# Minibinder mutations at a mixed surface of NAD(+) synthetase

Target, NH(3)-dependent NAD(+) synthetase: MRVNWEEKTEKLVNWLREKTREANASGLLVGLSGGVDSAVVATLIKKAFPEKSLGIIMPCFSNPEDEEDARMIANHLNLKYIVVNLDEPYQALVSSLKNATPHEPEKLALANIKPRLRMTTLYYWAANLNYLVAGTGNRTELEIGYFTKWGDGGVDLLPIGNLTKTEVWEFARYLGLPEKIITKAPSAGLWEGQTDEGEMGFTYKDIDHYLLTGEGSAELVDFVKRMQRKSQHKKRIPEVPML

Starting binder, 94 residues: DVDADDNLIRGFNRAQLRRNLARLRRVYRANIGKYSGDERESFERQAEEIFRLADEAQAKFDAKIAAGDASPATFDELFAYDDQIFDLLVKLGQ

Computed backbone of the complex, before any changes:
């Protein structure tokens, strides 16, 4: 059956309104990365709360094209936004950490500071406005744990969390988002030149096919199952002992 | 309340506009010497236009606020050159 995006849009927008009301919150905010996932979520929160929605652009040693794209998305939607540059807070934290350790820091440990600073920034504004934080994680990323624990995974709601990456691309076309955003290579922005598919060694198309049908090469199936197992702790509240 | 939210957002954006303008002045001084000929003259014209627009926009904003006009349109006029600051910062940072 073909996806009825008109109906699904209505359901998602109503869901966002309901969850925000249940929390006694006034509206929604989203981090605008310049990528397609954030553009889709930004569209949904704007539809849910035309006056009480906010985009937050948070460069952190980022490619300037990402901020340019995020500004273009916000303007396309007529979405209020702010820009909070995180280069200086990042540098200050890294300096303090380097002074505290004799070891060369792990590349991923340094990279994961960025989404955690962004998470902190999002929640500062959420608290001041009485808004909830709408996350941008899709089903594919959630299944394989392709997000930073307490970073971009530290959010209140995941409106596209049940959509695969390929479904997010289709939804973005339905929503009329700019072609540049839709065709942009997926990137976590962890270092210069990083792309998701280059890092994983598999395409989102192949991963999504496996998630939807159970079919894939033995190598792909092993990769997905291994990533699912390794990331279970990122998908639940902290464990509590039985006493 | 939408008005309270808008005041908080506008307050932040006003402060950010001032910081970005100050940053453009610093980046311009530090980098304009890397350019010569027509390209340098083009950057000099763009920067001076932005600085002039900033002074005019601030003066108009102050006058309207003093006259009691704190409407959204008054703030929109103040922010009208923000994209130009960003665009020139990117070009000069090359």
């Amino acid at each position: 059956m073909r996806v009825n995006w008109e109906e699904k849009t209505e359901k998602l927008v109503n869901w966002l309104r309901e969850k925000t009301r249940e929390a006694n919150a006034s509206g929604l905010l989203v981090g605008l990365s310049g990528g397609v996932d954030s553009a889709v979520v930004a569209t949904l929160i704007k539809k849910a709360f035309p006056e009480k929605s906010l985009g937050i652009i948070m460069p952190c040693f980022s490619n300037p094209e990402d901020e340019e794209d995020a500004r273009m998305i916000a303007n396309h939607l007529n979405l209020k936004y702010i820009v909070v540059n995180l280069d200086e807070p990042y540098q200050a934290l890294v300096s303090s950490l380097k002074n505290a350790t004799p070891h060369e820091p792990e590349k991923l440990a340094l990279a994961n500071i960025k989404p955690r600073l962004r998470m902190t920034t999002l929640y500062y504004w959420a608290a001041n406005l009485n808004y909830l934080v709408a996350g941008t994680g899709n089903r594919t990323e959630l299944e394989i744990g392709y997000f930073t624990k307490w970073g971009d995974g530290g959010v209140d709601l995941l409106p596209i969390g049940n959509l695969t990456k390929t479904e997010v691309w289709e939804f973005a076309r339905y929503l009329g988002l700019p072609e540049k955003i839709i065709t942009k290579a997926p990137s976590a922005g962890l270092w210069e030149g990083q792309t998701d598919e280059g890092e994983m060694g598999f395409t989102y198309k192949d991963i999504d096919h496996y998630l939807l049908t159970g079919e894939g090469s033995a190598e792909l199936v092993d990769f997905v199952k291994r990533m699912q197992r390794k990331s279970q702790h990122k998908k639940r509240i902290p464990e509590v002992p039985m006493l | 309340d939408v008005d309270a939210d808008d005041n908080l957002i506008r307050g932040f954006n006003r402060a950010q506009l001032r910081r970005n303008l100050a940053r453009l002045r610093r980046v311009y001084r530090a980098n304009i010497g890397k350019y010569s000929g027509d390209e340098r003259e083009s950057f000099e014209r763009q920067a001076e236009e932005i600085f002039r627009l900033a002074d005019e926009a601030q003066a108009k904003f102050d006058a309207k606020i003093a006259a009691g006009d704190a409407s959204p349109a008054t703030f929109d006029e103040l922010f009208a050159y923000d994209d130009q600051i960003f665009d020139l910062l990117v070009k000069l940072g090359q």

The target site combines a hydrophobic patch (L54, I82, V84, W125, L129, Y131), exposed strand backbone at Y81 and V83, lysines K52 and K80, and a helix bearing P64, E67, E68 and R71. The binder's helix 1 lies along the patch and strand, while its helix 3 meets the target helix.

All structures and binding outcomes here come from a predictive model, and none is measured experimentally. Each candidate mutates the binder and is compared with the baseline, the best design so far.

## Along helix 1

What does D6N/D87S do to the starting design?

Prediction: Binding is improved. In helix 1, D6 forms a salt bridge with target K80, and N6 replaces it with a hydrogen bond, so a charge appears unnecessary here. Position 87 in helix 3 has no lasting target contact either way, but nearby binder D83 gains hydrogen bonds to target N75 and Y81. Neither mutation can be credited alone, and both enter the baseline.

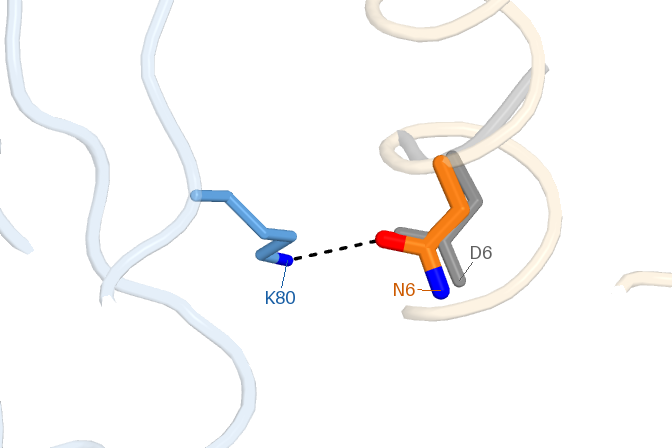
D6N beside target K80, with the old side chain gray, the new one orange and target residues blue. Each close-up shows one of several predicted models, with close polar atoms joined by dashes; the text counts only contacts that most of the models share.

How does L8Y/F43L compare?

Prediction: It ranks worse. Binder L8 rests against target W125, and the larger tyrosine also reaches N128 and L129. However, hydrogen bonds from binder D5 to target Y131 and binder D83 to target Y81 disappear, suggesting that the extra bulk shifts the fit. Position 43 in helix 2 stays off the interface, though it could affect the fold.

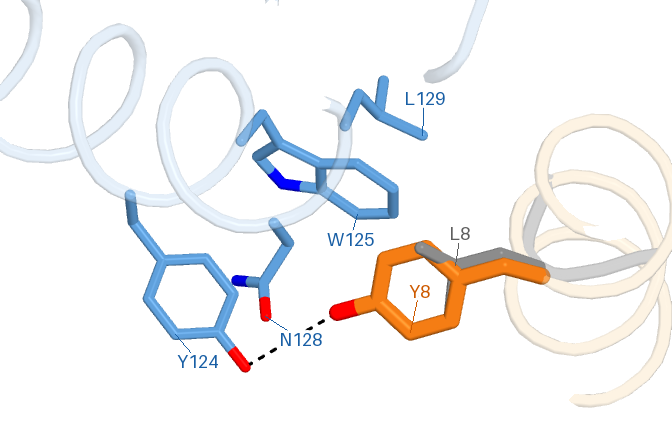
L8Y with target Y124, W125, N128 and L129.

## The strand and the R71 helix

What follows from N13M/F86D?

Prediction: Computed binding drops sharply, and the model cannot place the binder reliably. In the baseline, N13 hydrogen-bonds to the backbone of target Y81, while F86 lies against target E67, E68 and R71. Methionine lacks the amide for that bond, and aspartate would put a negative charge near the glutamates. Either could be responsible.

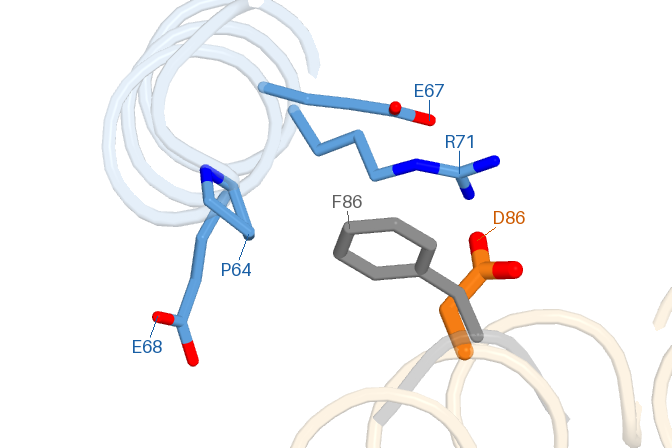
F86D laid onto the baseline's pose, with target P64, E67, E68 and R71.

Does D1E/D82E make a difference?

Prediction: There is a large loss, with no dependable docking. Binder D1, in the terminal loop, only grazes target K52, whereas D82 in helix 3 forms a salt bridge with target R71. Both mutations preserve charge and add length. The bridge may need aspartate's shorter reach, but the contacts do not settle this.

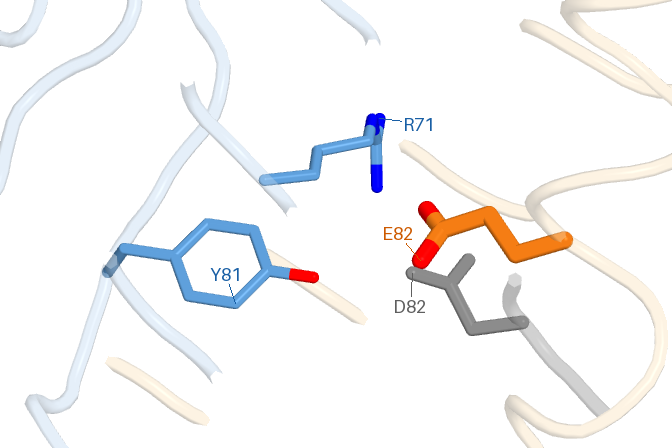
D82E with target R71 and Y81.

What happens with F79Y/D83N in helix 3?

Prediction: The candidate ranks far better. Binder F79 has no persistent target contact, but Y79 packs against target K80 and Y81 and hydrogen-bonds to the Y81 backbone, plausibly through its added hydroxyl. N83 exchanges the salt bridge with target R71 for a hydrogen bond, keeps the bond to Y81 and gives up the one to N75.

Binder F75 also settles against target K80, and binder V90 against target E68. The gain may reflect this broader seating of helix 3, although the two mutations are not separated. Both are carried forward.

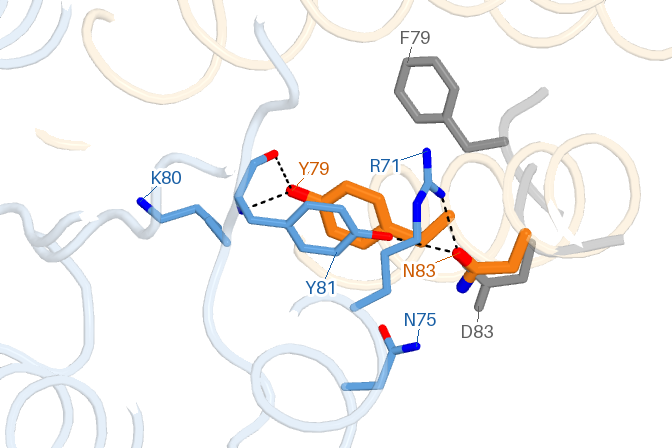
F79Y/D83N with target R71, N75, K80 and Y81.

## Nonpolar contacts and their polar neighbors

How does the new baseline respond to D5Y/L8I?

Prediction: Computed binding goes down steeply. Binder Y5 still packs against target L129 and Y131, but trades aspartate's K52 salt bridge and Y131 hydrogen bond for a bond to the L129 backbone. I8 keeps leucine's contact with target W125. Binder N6 loses its bond to target K80, and added packing by binder I9 and Q16 apparently cannot replace the missing polar contacts.

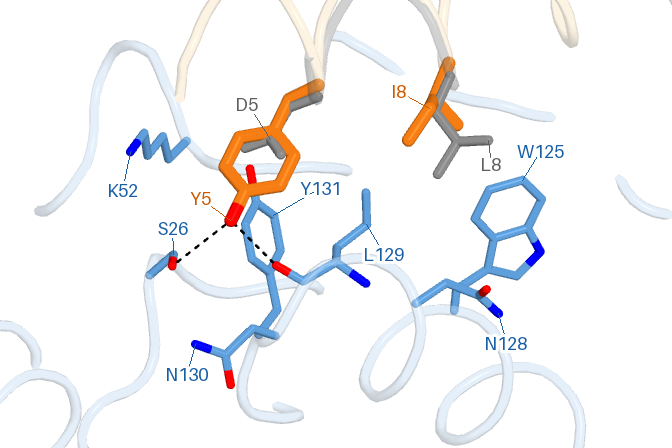
D5Y/L8I with target K52, W125, L129, Y131 and neighbors.

What is the effect of N83G/F86L?

Prediction: Binding is greatly reduced, and the binder's position becomes uncertain. Glycine removes the side chain that bonds to target R71 and Y81, and it tends to destabilize helices. Leucine offers less surface than F86 to target E67, E68 and R71. Both changes could weaken helix 3's hold.

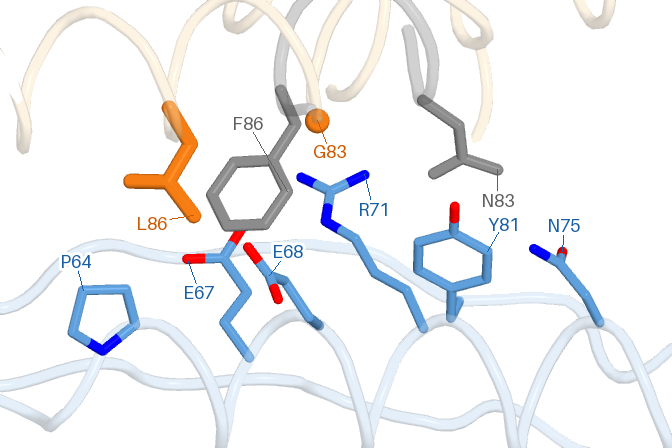
N83G/F86L with target P64, E67, E68, R71, N75 and Y81.

Where does V2A/F12L rank?

Prediction: It ranks far worse. Binder V2 lies against target E51 and K52, while alanine only brushes K52. F12 spans target I82, V84 and W125, but leucine misses V84. Binder Q16 gains packing on target V83, yet binder D5 and V90 lose theirs. The smaller side chains may leave the whole binder less well seated.

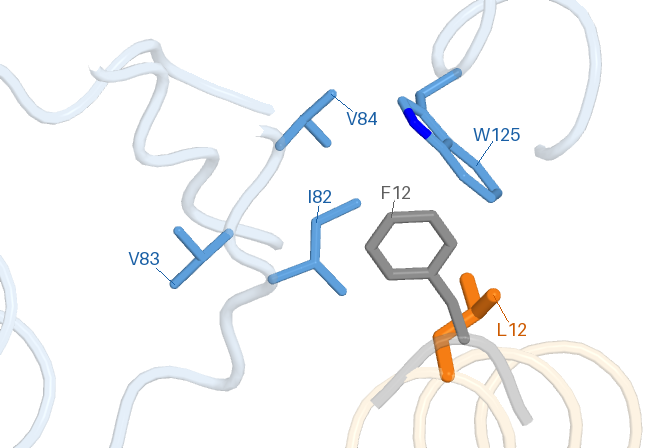
F12L with target I82, V83, V84 and W125.

What about F12Y/N20R?

Prediction: The result is a large loss. Binder Y12 keeps phenylalanine's packing and adds a hydrogen bond to the backbone of target V83. Further along helix 1, N20 scarcely reaches target R71, and R20 brings a like charge close to it. Binder F75 and Y79 lose their packing on target K80, and Y79 loses its backbone bond. Repulsion is a plausible cause, though the hydroxyl at position 12 could contribute.

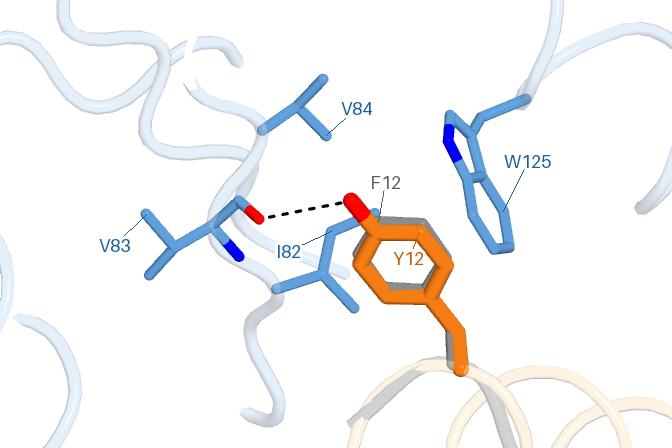
F12Y with target I82, V83, V84 and W125.

## Around target K52, K80 and Y81

What does the model make of N13Q/F75N?

Prediction: This candidate is much less likely to bind. Q13 retains an amide but loses asparagine's bond to the target Y81 backbone, making only glancing contact with Y81 and I82. Side-chain length seems to matter for this bond. At binder position 75, asparagine loses the ring's packing against target K80.

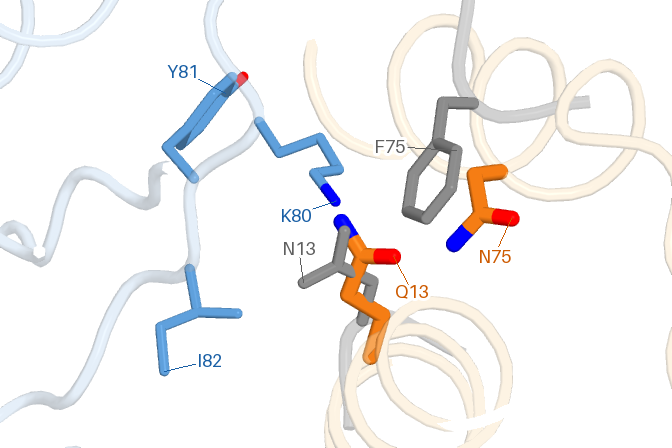
N13Q/F75N with target K80, Y81 and I82.

How does V2K/I9Y fare?

Prediction: Computed binding falls a long way, and no reliable complex emerges. Binder V2 sits against target E51 and K52, where a lysine would face both an opposite and a like charge. I9 meets target L54, and tyrosine may be too bulky for that spot.

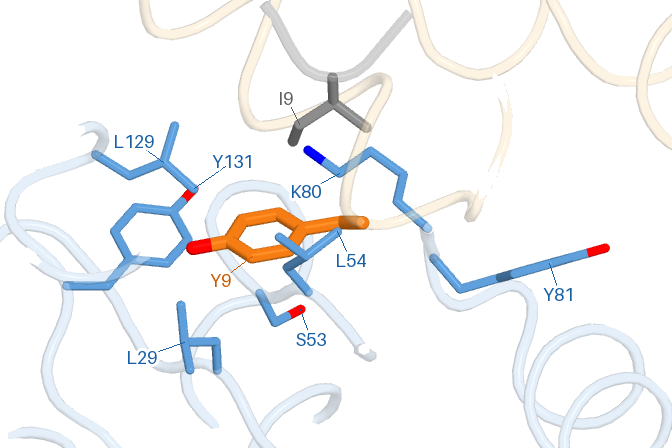
I9Y laid onto the baseline's pose, with target L54, K80, L129, Y131 and neighbors.

Does D1Y/D76N shift the ranking?

Prediction: It ranks far worse, without a trustworthy binding arrangement. Binder D1 only skims target K52, and D76 in helix 3 hardly reaches target N78, so direct contacts do not explain the loss. Removing negative charge near a lysine-bearing surface is one possibility.

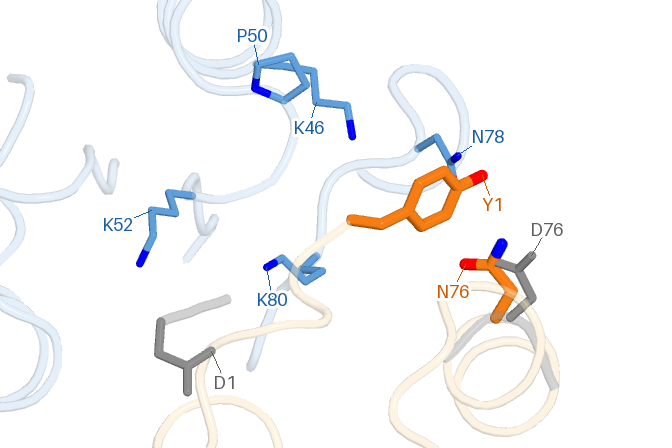
D1Y/D76N laid onto the baseline's pose, with target K46, P50, K52, N78 and K80.

What comes of V2A/D82N?

Prediction: Binding is strongly reduced, and the docking is unresolved. Alanine trims the side chain that meets target E51 and K52, while binder N82 cannot form aspartate's salt bridge with target R71. V2A still docks when paired with F12L, which casts suspicion on D82N without isolating it.

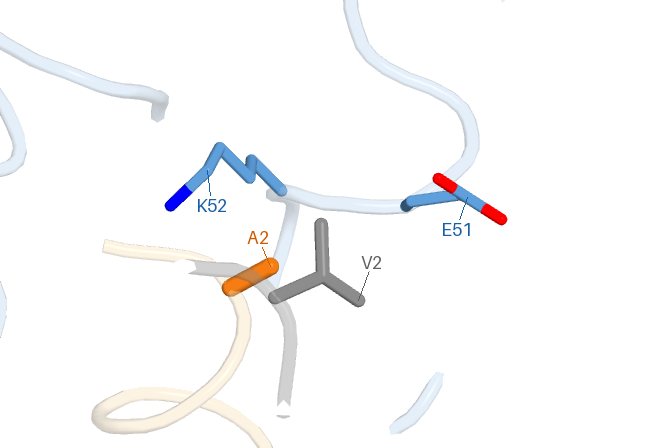
V2A laid onto the baseline's pose, with target E51 and K52.

## The hydrophobic patch and its flanks

What changes with F12I/N83D?

Prediction: Computed binding goes far down, with no convincing placement. Isoleucine replaces the ring spanning target I82, V84 and W125, and aspartate restores a negative charge beside target R71. Earlier baselines dock with D83, so the branched residue at binder position 12 is the likelier disruption.

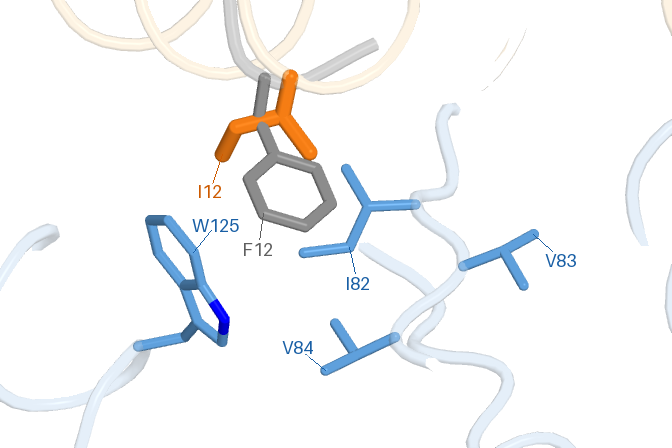
F12I with target I82, V83, V84 and W125.

How does D5Y/N6K perform?

Prediction: It brings a large loss. Binder Y5 keeps its packing but again lacks the K52 salt bridge and Y131 hydrogen bond, this time bonding to the backbone of target S53. K6 leaves target K80 for a salt bridge with E51. Although binder Q16 gains packing, F12 slips off target V84, and V90 off P64 and E68. The new polar contacts may come at the expense of the overall fit.

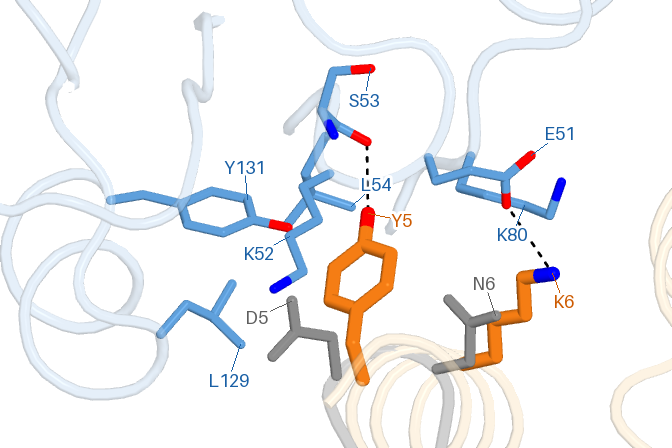
D5Y/N6K with target E51, K52, S53, K80, Y131 and neighbors.

What is the outcome of F12W/F86Q?

Prediction: The candidate ranks far worse, and the model finds no secure pose. Tryptophan may crowd the space that binder F12 fills against target I82, V84 and W125. Glutamine removes the flat face that F86 presents to target E67, E68 and R71. Their separate effects are unknown.

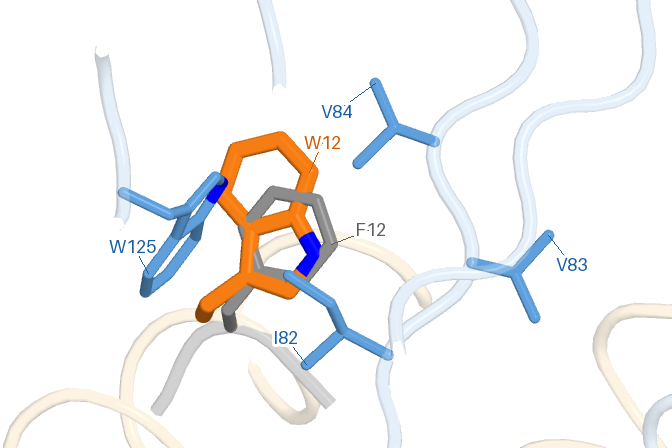
F12W with target I82, V83, V84 and W125.

## What the target favors

The best design carries D6N/F79Y/D83N/D87S. It ranks far better than the start in predicted binding, and its interface is modelled with confidence.

Its sequence: DVDADNNLIRGFNRAQLRRNLARLRRVYRANIGKYSGDERESFERQAEEIFRLADEAQAKFDAKIAAGDASPATFDELYAYDNQIFSLLVKLGQ

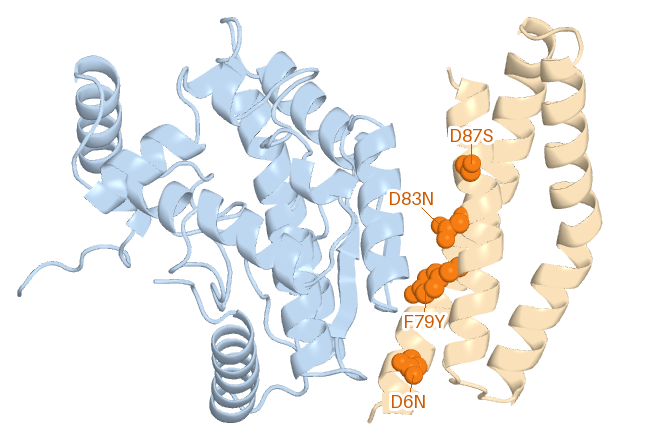
The whole final complex, with the target pale blue, the binder pale orange and side chains that differ from the start as orange spheres.

Mutations come in pairs throughout, so preferences at single positions are inferences. On binder helix 1, the predictions favor phenylalanine at 12 against target I82, V84 and W125, supported by aliphatic V2, L8 and I9. They also favor short polar side chains: D5 for target K52 and Y131, N6 for K80, and N13 for the Y81 backbone.

On binder helix 3, they favor aromatic F75 and Y79 against target K80, with Y79 also bonding to the Y81 backbone. Target R71 is best met by charged D82, neutral N83 and the ring of F86, with binder V90 covering target P64 and E68.

The predictions argue against replacing the binder's phenylalanines at 12 and 86, lengthening N13 or D82, removing the charge at 1, 5, 76 or 82, or placing arginine near target R71. A new contact is a poor guide by itself, since several candidates add one while losing others and rank worse.